The target is the BRCT domain of DNA ligase from Wolbachia pipientis subsp. Culex pipiens.

Target sequence: SSDSFLNNKIIVFTGKLRAMSRGEAKVRAKVLGAKISSSLSTKTDYLIAGEDPGSKYKKAMELGVEILDEEQWNRLC

Starting antibody Fv, numbered sequentially along each chain: VH: QVQLVQSGAEVKKPGASVKVSCKGSGYNFADYTLHWVRQAPGQRLEWIGEIKPYIVETKYNQKFKGRVTLTVDISASTAYMELSSLRSEDTAVYYCARGSRPARNADLNIWGQGTLVTVSS VL: DVVMTQSPLSLPVTPGEPASISCRSSQSLLNSYGYTGLNWYLQKPGQSPQLLIYGVSNRLSGVPDRFSGSGSGTDFTLKISRVEAEDVGVYYCMQFSYSSITFGQGTKVEIK

The two are predicted to dock like this:
Amino acid sequence: SSDSFLNNKIIVFTGKLRAMSRGEAKVRAKVLGAKISSSLSTKTDYLIAGEDPGSKYKKAMELGVEILDEEQWNRLC
Amino acid sequence: QVQLVQSGAEVKKPGASVKVSCKGSGYNFADYTLHWVRQAPGQRLEWIGEIKPYIVETKYNQKFKGRVTLTVDISASTAYMELSSLRSEDTAVYYCARGSRPARNADLNIWGQGTLVTVSS
Amino acid sequence: DVVMTQSPLSLPVTPGEPASISCRSSQSLLNSYGYTGLNWYLQKPGQSPQLLIYGVSNRLSGVPDRFSGSGSGTDFTLKISRVEAEDVGVYYCMQFSYSSITFGQGTKVEIK
Repeated sequence: SSDSFLNNKIIVFTGKLRAMSRGEAKVRAKVLGAKISSSLSTKTDYLIAGEDPGSKYKKAMELGVEILDEEQWNRLC
Repeated sequence: QVQLVQSGAEVKKPGASVKVSCKGSGYNFADYTLHWVRQAPGQRLEWIGEIKPYIVETKYNQKFKGRVTLTVDISASTAYMELSSLRSEDTAVYYCARGSRPARNADLNIWGQGTLVTVSS
Repeated sequence: DVVMTQSPLSLPVTPGEPASISCRSSQSLLNSYGYTGLNWYLQKPGQSPQLLIYGVSNRLSGVPDRFSGSGSGTDFTLKISRVEAEDVGVYYCMQFSYSSITFGQGTKVEIK
């Protein structure tokens, strides 16, 4: 909804989520008003990092993008 | 511009509690992690903990063994650090600090002015 | 906890000369995601700390290029190529590669 903390936030997912598929996570994020991107940039608000997140974790640290693990992501939903 | 402004100096007796405030301005307060760090006279900086207002999550340095509580009032753009059961070794300057976007959330590049807390018997 | 050890603890410097500050961690700061969380701060007398270098070697905007950071693993260095009067104060390294944040003891740089 427009009152969600995630409304208009730009989100990138990486790694394997334990509790849901990435498709399911993207649907949940869009319902909350978030915009999903496949690549990181300085405009990205959050990287949601599951297991084995690869190089995107390091890039997020370098760009100053906030990183949340799956448990933290679930608290936003 | 982006600022963190802390409450004034405090003098406390051992066993008392102190609550230090940190008001953020010039940015969306809820979007950023806020850290608390202290510095006893002549000593190194010591991290106390952090609070993430956007997911209402706290993390504490275990050295404080439940004596510290971090809270926020998002509507007032203010964070609070309460330290209880004060001892003389808690005499220090207490800082709040935050990262800037797009900076990493643990980089602590914006600091409050510090709040001197003196614990004396 | 990761223990951060700085040397020297006191560094008197002639103006215009280089300075070098060492920071060593009790364990590698290269985290499981390939990032090294090591920052350098300057605290001038009576002031709050200010960030100089983040992620080992990246200068914060506005920090003069005479400051440079380097290192990896457990050994890190901050260099000032030519010390100026405004550079006096206490320098701290800080790690945030793990769940808790820890700082070094500080290195007091002063003009002799």

Every structure and outcome here is a computational prediction, untested by experiment.

## Step 1: Heavy-chain Y32R

Tyr32, in CDR-H1, has no consistent contact with the target. What does arginine do there?

Predicted binding is stronger, and this variant becomes the current lead. Arg32 hydrogen-bonds to the backbone of target Gly64, probably helped by its long, flexible side chain. Next door, heavy-chain Thr33 gains a hydrogen bond to target Glu66.

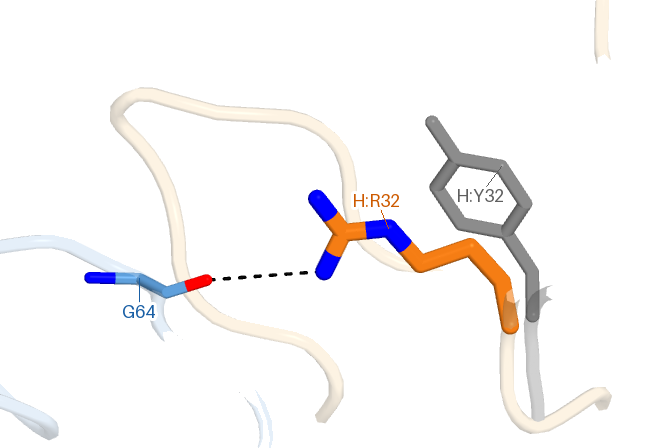
Heavy-chain Y32R beside target Gly64, with the old side chain gray, the new one orange and the target blue. Here and below, any dashes link polar atoms that lie close in one sampled model; the text counts only contacts that most of the models share.

## Step 2: Heavy-chain A103P

Ala103, in CDR-H3, just grazes target Gly64. How does proline compare?

It ranks worse, and the lead stays. The variant has no reliable placement on the target, so contacts offer no explanation, though proline may restrict the loop's shape.

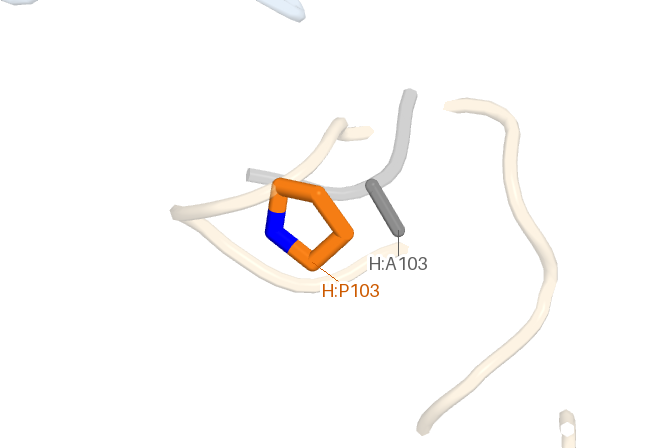
Heavy-chain A103P overlaid on the lead's pose, with no target residue close enough to show.

## Step 3: Heavy-chain R32V/Y54L, light-chain Y33V/Y35W

Heavy-chain Arg32 bonds to target Gly64, and heavy-chain Tyr54 lies against target Phe5, Tyr46, Glu66 and Leu68. Light-chain Tyr33 and Tyr35 cover target Pro53, Tyr57, Met61 and Glu62. What if all four change?

The variant is expected to be a much weaker binder, and its position is uncertain. Shrinking three contacting side chains may leave gaps, but no single mutation can be blamed.

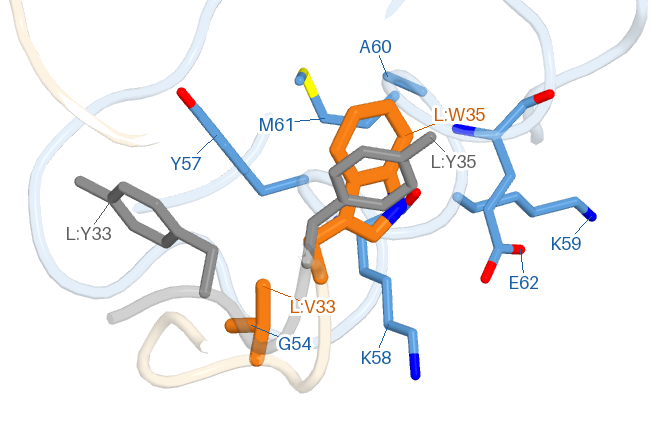
Light-chain Y33V/Y35W overlaid on the lead's pose, near target Tyr57, Lys58, Met61 and Glu62.

## Step 4: Heavy-chain Y54F/S100Q/P102V, light-chain Y54I

Heavy-chain Tyr54 hydrogen-bonds to target Glu66, and heavy-chain Pro102 skims target residues 62–64. Heavy-chain Ser100 and light-chain framework Tyr54 make no lasting contact. How does this set fare?

It is predicted to improve binding, and all four mutations carry forward. Heavy-chain Phe54 loses the hydrogen bond but reaches target Leu76. Heavy-chain Val102 pairs backbone to backbone with target Leu63, plausibly because valine has the amide hydrogen that proline lacks. The credit belongs to the set.

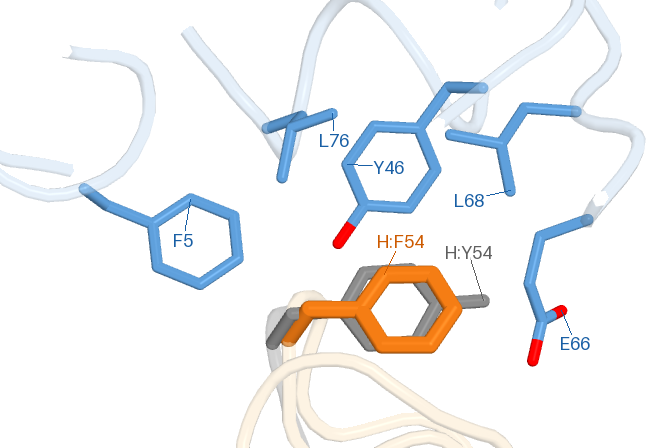
Heavy-chain Y54F among target Phe5, Tyr46, Glu66, Leu68 and Leu76.

## Step 5: Heavy-chain D107L

Asp107, in CDR-H3, does not regularly touch the target. Does replacing its charge with leucine matter?

The ranking is about the same, so the lead stands. Leu107 also finds no partner, and contacts gained and lost elsewhere may cancel out.

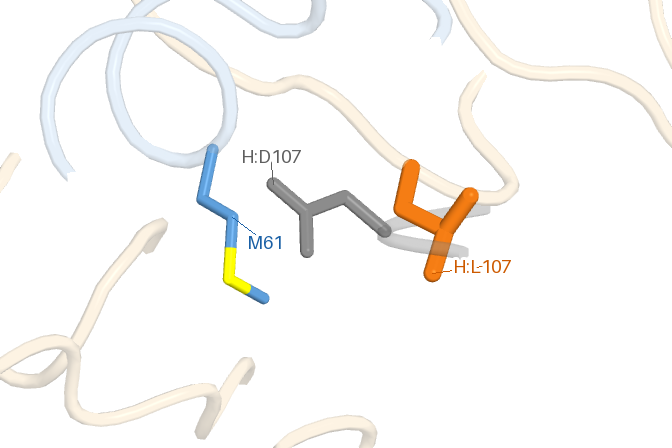
Heavy-chain D107L with target Met61.

## Step 6: Heavy-chain A103Q

Ala103 now brushes target Glu62, Leu63 and Gly64. What does a longer, polar side chain bring?

Predicted binding is essentially unchanged, and alanine stays. Gln103 only grazes target Thr42, suggesting there is room but little for it to grip.

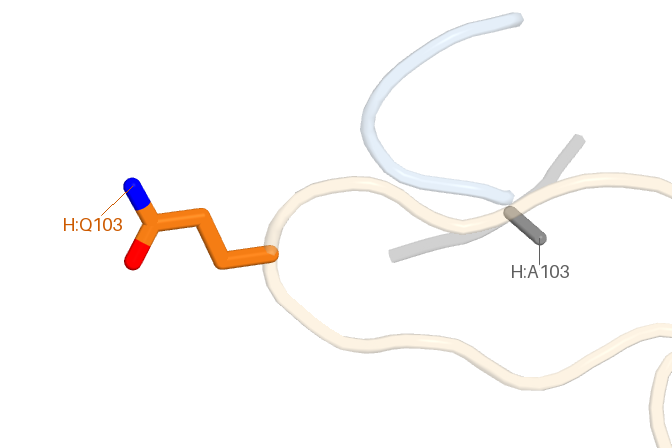
Heavy-chain A103Q, with the lead overlaid on the new pose and no target residue in range.

## Step 7: Heavy-chain A30V/F54Y/I55W

Ala30 brushes target Phe5, Phe54 sits in the surrounding hydrophobic patch, and Ile55 rests on target Gln72, Arg75 and Leu76. What happens when all three grow?

The combination is predicted to impair binding. Trp55 spreads onto target Phe5 and Leu68, while Tyr54 loses target Tyr46, Glu66 and Leu68. The bulky tryptophan may be crowding its neighbor out.

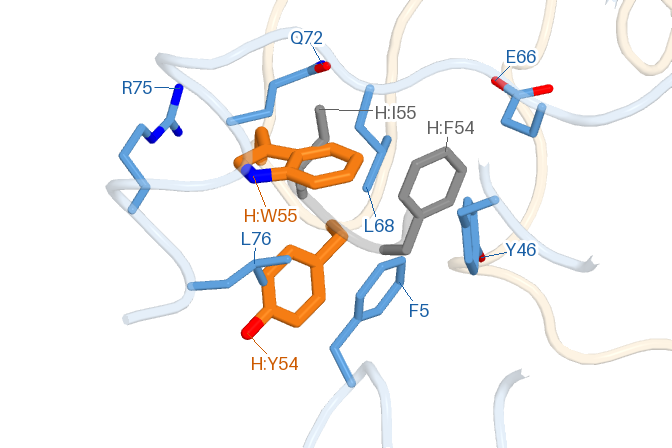
Heavy-chain F54Y/I55W with target Phe5, Tyr46, Glu66, Leu68, Gln72, Arg75 and Leu76.

## Step 8: Heavy-chain D31H/A103S/R104H/N105R

Asp31 forms a salt bridge with target Lys9 and a backbone hydrogen bond to target Tyr46, but sits near the target's negative Asp45. The three CDR-H3 residues skim target residues 62–64. Where does changing both loops lead?

To weaker predicted binding. All four new residues make contacts, yet heavy-chain Thr33 loses its hydrogen bonds to target Glu66, and light-chain Phe96 leaves target Met61. Those losses may outweigh the gains.

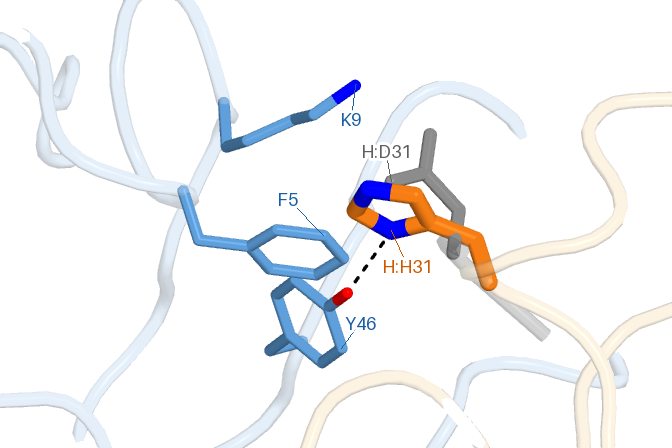
Heavy-chain D31H with target Phe5, Lys9 and Tyr46.

## Step 9: Heavy-chain R101H

Arg101 forms a salt bridge with target Asp45 and hydrogen-bonds to the backbone of target Thr42. How does histidine do?

It is predicted to destabilize the complex. His101 holds no lasting contact, probably because it is too short to reach this target loop.

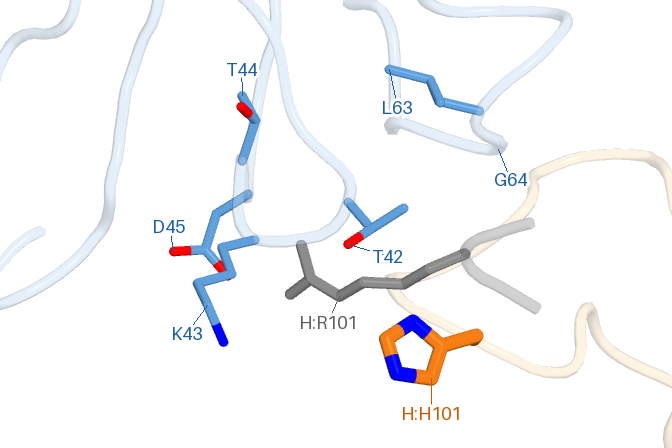
Heavy-chain R101H near target Thr42, Thr44, Asp45 and Gly64.

## Step 10: Heavy-chain L108G

Leu108, late in CDR-H3, has no regular partner on the target. What if its side chain goes?

The variant ranks better and takes the lead. Gly108 makes no contact either, but heavy-chain Arg101 trades its salt bridge for packing against target Gly64 and Val65, and light-chain Tyr35 meets target Glu62. The effect looks indirect, perhaps through a loop that is freer to settle.

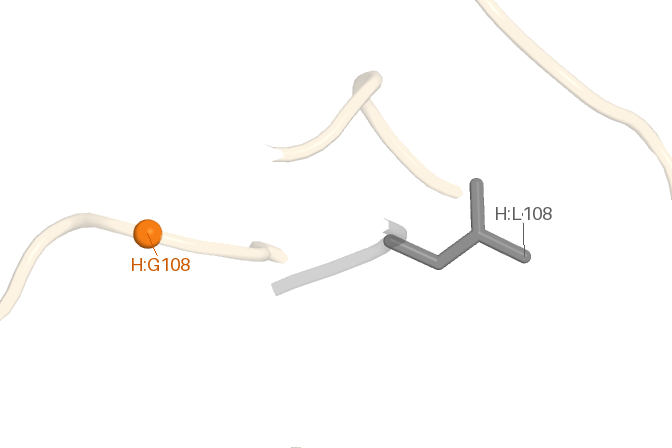
Heavy-chain L108G, with the earlier binder overlaid on the new pose and no target residue in range.

## Step 11: Heavy-chain D31H/F54Y, light-chain F96Y

Heavy-chain Asp31 pairs with target Lys9, heavy-chain Phe54 occupies the hydrophobic patch, and light-chain Phe96 touches target Met61. How do three polar rings compare?

Together they are predicted to stabilize the complex, and they join the lead. His31 lies against target Phe5, Lys9 and Tyr46, hydrogen-bonding to Tyr46 and the Phe5 backbone. Heavy-chain Tyr54 hydrogen-bonds to target Glu66, which also gains a salt bridge from heavy-chain Arg32. Light-chain Tyr96 stays on target Met61. Both heavy-chain mutations appeared in lower-ranked sets earlier, so their companions seem to matter.

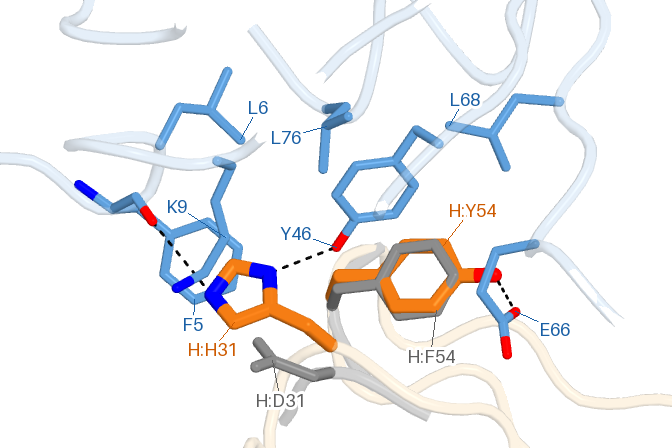
Heavy-chain D31H/F54Y with target Phe5, Lys9, Tyr46, Glu66, Leu68 and Leu76.

## Step 12: Heavy-chain Y54W/E57D/R101P, light-chain Y35F

In the heavy chain, Tyr54 bonds to target Glu66, Glu57 to target Gln72 and Arg75, and Arg101 to the target backbone at Thr42 and Thr44. Light-chain Tyr35 covers target Lys58, Met61 and Glu62. What do these swaps do?

Predicted binding is far weaker. Asp57 and Phe35 preserve their contacts, but Trp54 loses target Phe5 and the Glu66 hydrogen bond, and Pro101 makes only glancing contact. Heavy-chain Val102 also lets go of target Leu63. The lost hydrogen bonds are plausible causes.

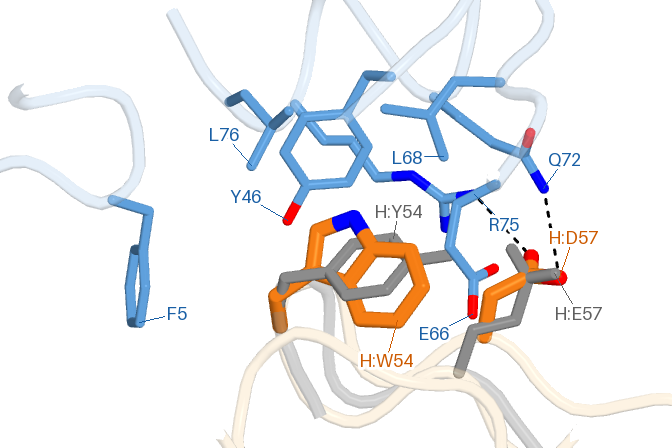
Heavy-chain Y54W/E57D with target Phe5, Tyr46, Glu66, Gln72 and Arg75.

## Step 13: Heavy-chain E57Y

Glu57, in CDR-H2, hydrogen-bonds to target Gln72 and forms a salt bridge with target Arg75. How does an aromatic ring fare here?

It ranks worse. The tyrosine rests against both residues but makes neither bond, suggesting that this spot prefers a negative charge.

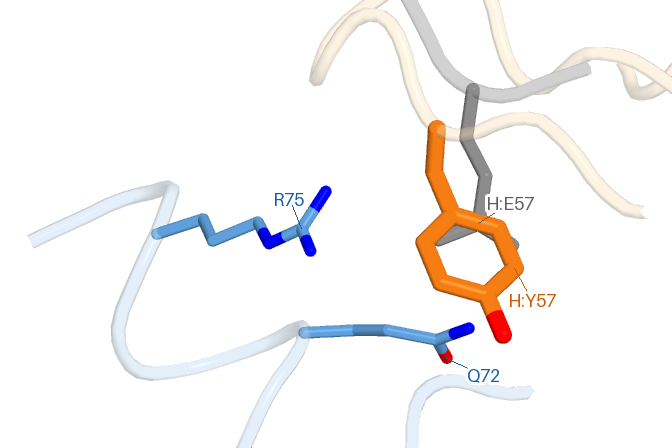
Heavy-chain E57Y with target Gln72 and Arg75.

## Step 14: Light-chain Y96R

Tyr96, in CDR-L3, leans on target Met61. What changes with arginine?

Predicted binding holds about level, and tyrosine stays. Arg96 still touches the methionine, perhaps through the nonpolar stretch of its side chain.

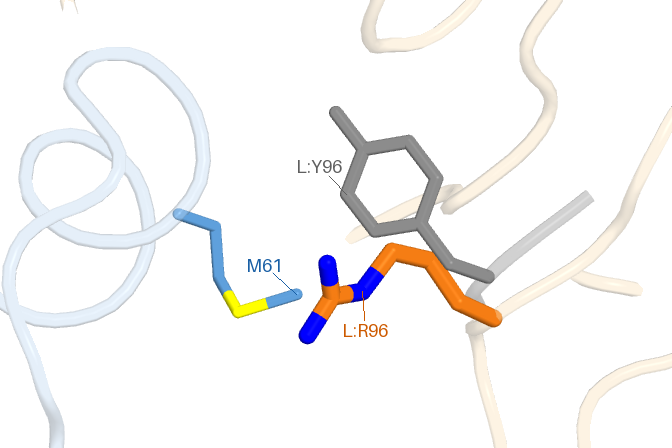
Light-chain Y96R with target Met61.

## Step 15: Heavy-chain N28T/R32Y/G108L, light-chain I54Y

In the heavy chain, Asn28 grazes target Lys9 and Asp45, Arg32 pairs with target Glu66, and Gly108 has no partner. Light-chain Ile54 brushes target Glu62. What if three starting residues return alongside N28T?

The variant ranks far worse, with no dependable binding pose. It undoes the mutations of steps 1 and 10, each favorable when tried alone, which probably contributes.

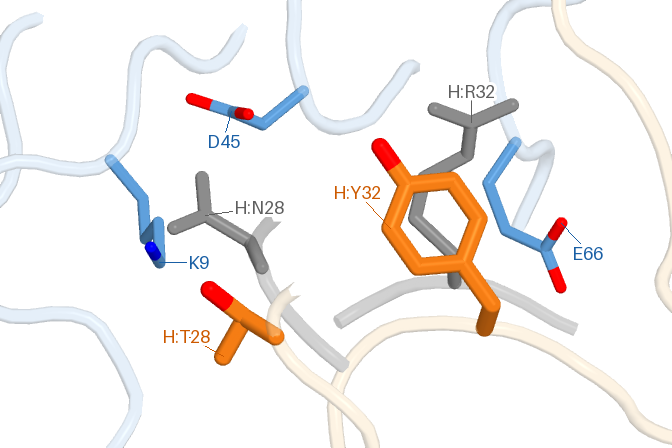
Heavy-chain N28T/R32Y with target Lys9, Asp45 and Glu66.

## Step 16: Heavy-chain V102I

Val102 nestles against target Leu63, and their backbones share a hydrogen bond. Does an extra carbon matter?

The two rank about equally, so valine remains. Ile102 keeps both interactions, as seems reasonable for a similar branched side chain on the same backbone.

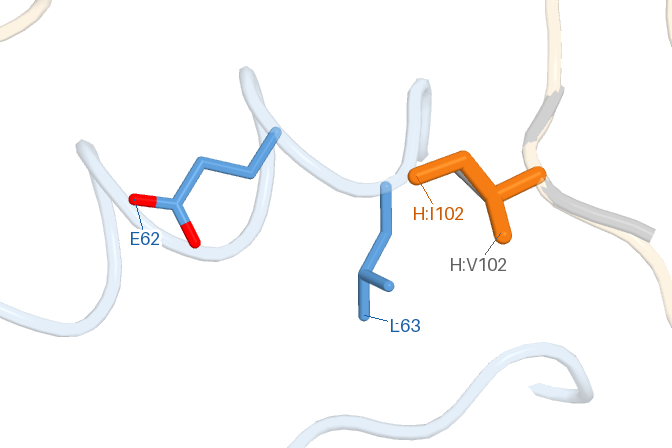
Heavy-chain V102I with target Glu62 and Leu63.

## Step 17: Heavy-chain H31D/R32Y/Q100D

His31 contacts target Phe5, Lys9 and Tyr46, Arg32 pairs with target Glu66, and Gln100 skims target Met61, Leu63 and Gly64. How does a more negative binder fare?

It is expected to be a far weaker binder. Asp31 makes only a salt bridge to target Lys9, while Tyr32 and Asp100 find no stable partners. The shift in charge may also sit poorly near target Asp45 and Glu66.

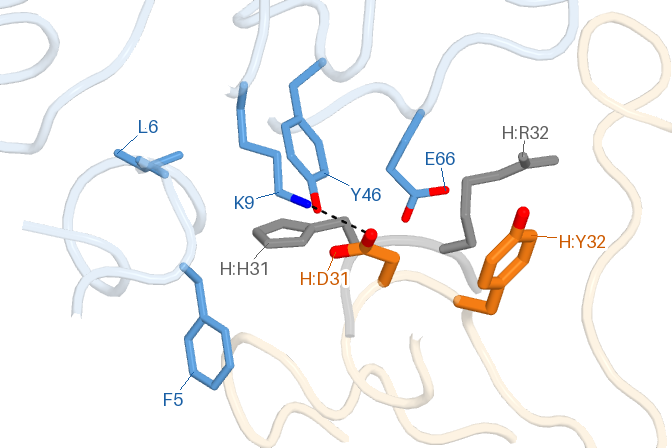
Heavy-chain H31D/R32Y with target Phe5, Lys9, Tyr46 and Glu66.

## What the predictions favor

The best design is the lead from step 11, which ranks far better than the start and has a confidently modeled interface. It carries heavy-chain D31H/Y32R/S100Q/P102V/L108G and light-chain Y54I/F96Y.

Its sequence: VH: QVQLVQSGAEVKKPGASVKVSCKGSGYNFAHRTLHWVRQAPGQRLEWIGEIKPYIVETKYNQKFKGRVTLTVDISASTAYMELSSLRSEDTAVYYCARGQRVARNADGNIWGQGTLVTVSS VL: DVVMTQSPLSLPVTPGEPASISCRSSQSLLNSYGYTGLNWYLQKPGQSPQLLIIGVSNRLSGVPDRFSGSGSGTDFTLKISRVEAEDVGVYYCMQYSYSSITFGQGTKVEIK

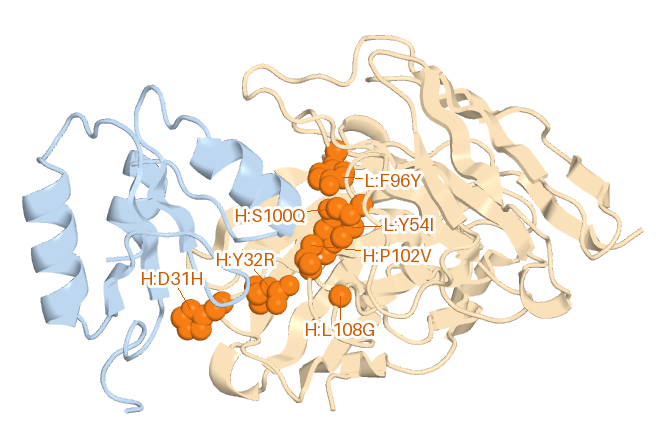
The final complex, with the target pale blue, the binder pale orange and side chains that differ from the start as orange spheres.

The predictions favor surrounding target Glu66 with positive charges and hydrogen-bond donors, here heavy-chain Arg32, Thr33, Lys52 and Tyr54. The adjoining patch of target Phe5, Tyr46, Leu68 and Leu76 suits moderate rings at heavy-chain 31 and 54, with isoleucine at 55. Target Arg75 prefers an acid at heavy-chain 57.

In CDR-H3, they favor a long arginine at 101 to reach the target backbone, valine or isoleucine at 102, and glycine over leucine at 108. Light-chain aromatics at 33 and 35 cover the target from Pro53 to Glu62, while light-chain 96 tolerates several large side chains against target Met61.

The mutations to avoid, each ranking worse alone, are heavy-chain E57Y, R101H and A103P. Losing heavy-chain Arg32 also looks costly. Tryptophan at heavy-chain 54 or 55 deserves caution, although that evidence comes only from combined mutations.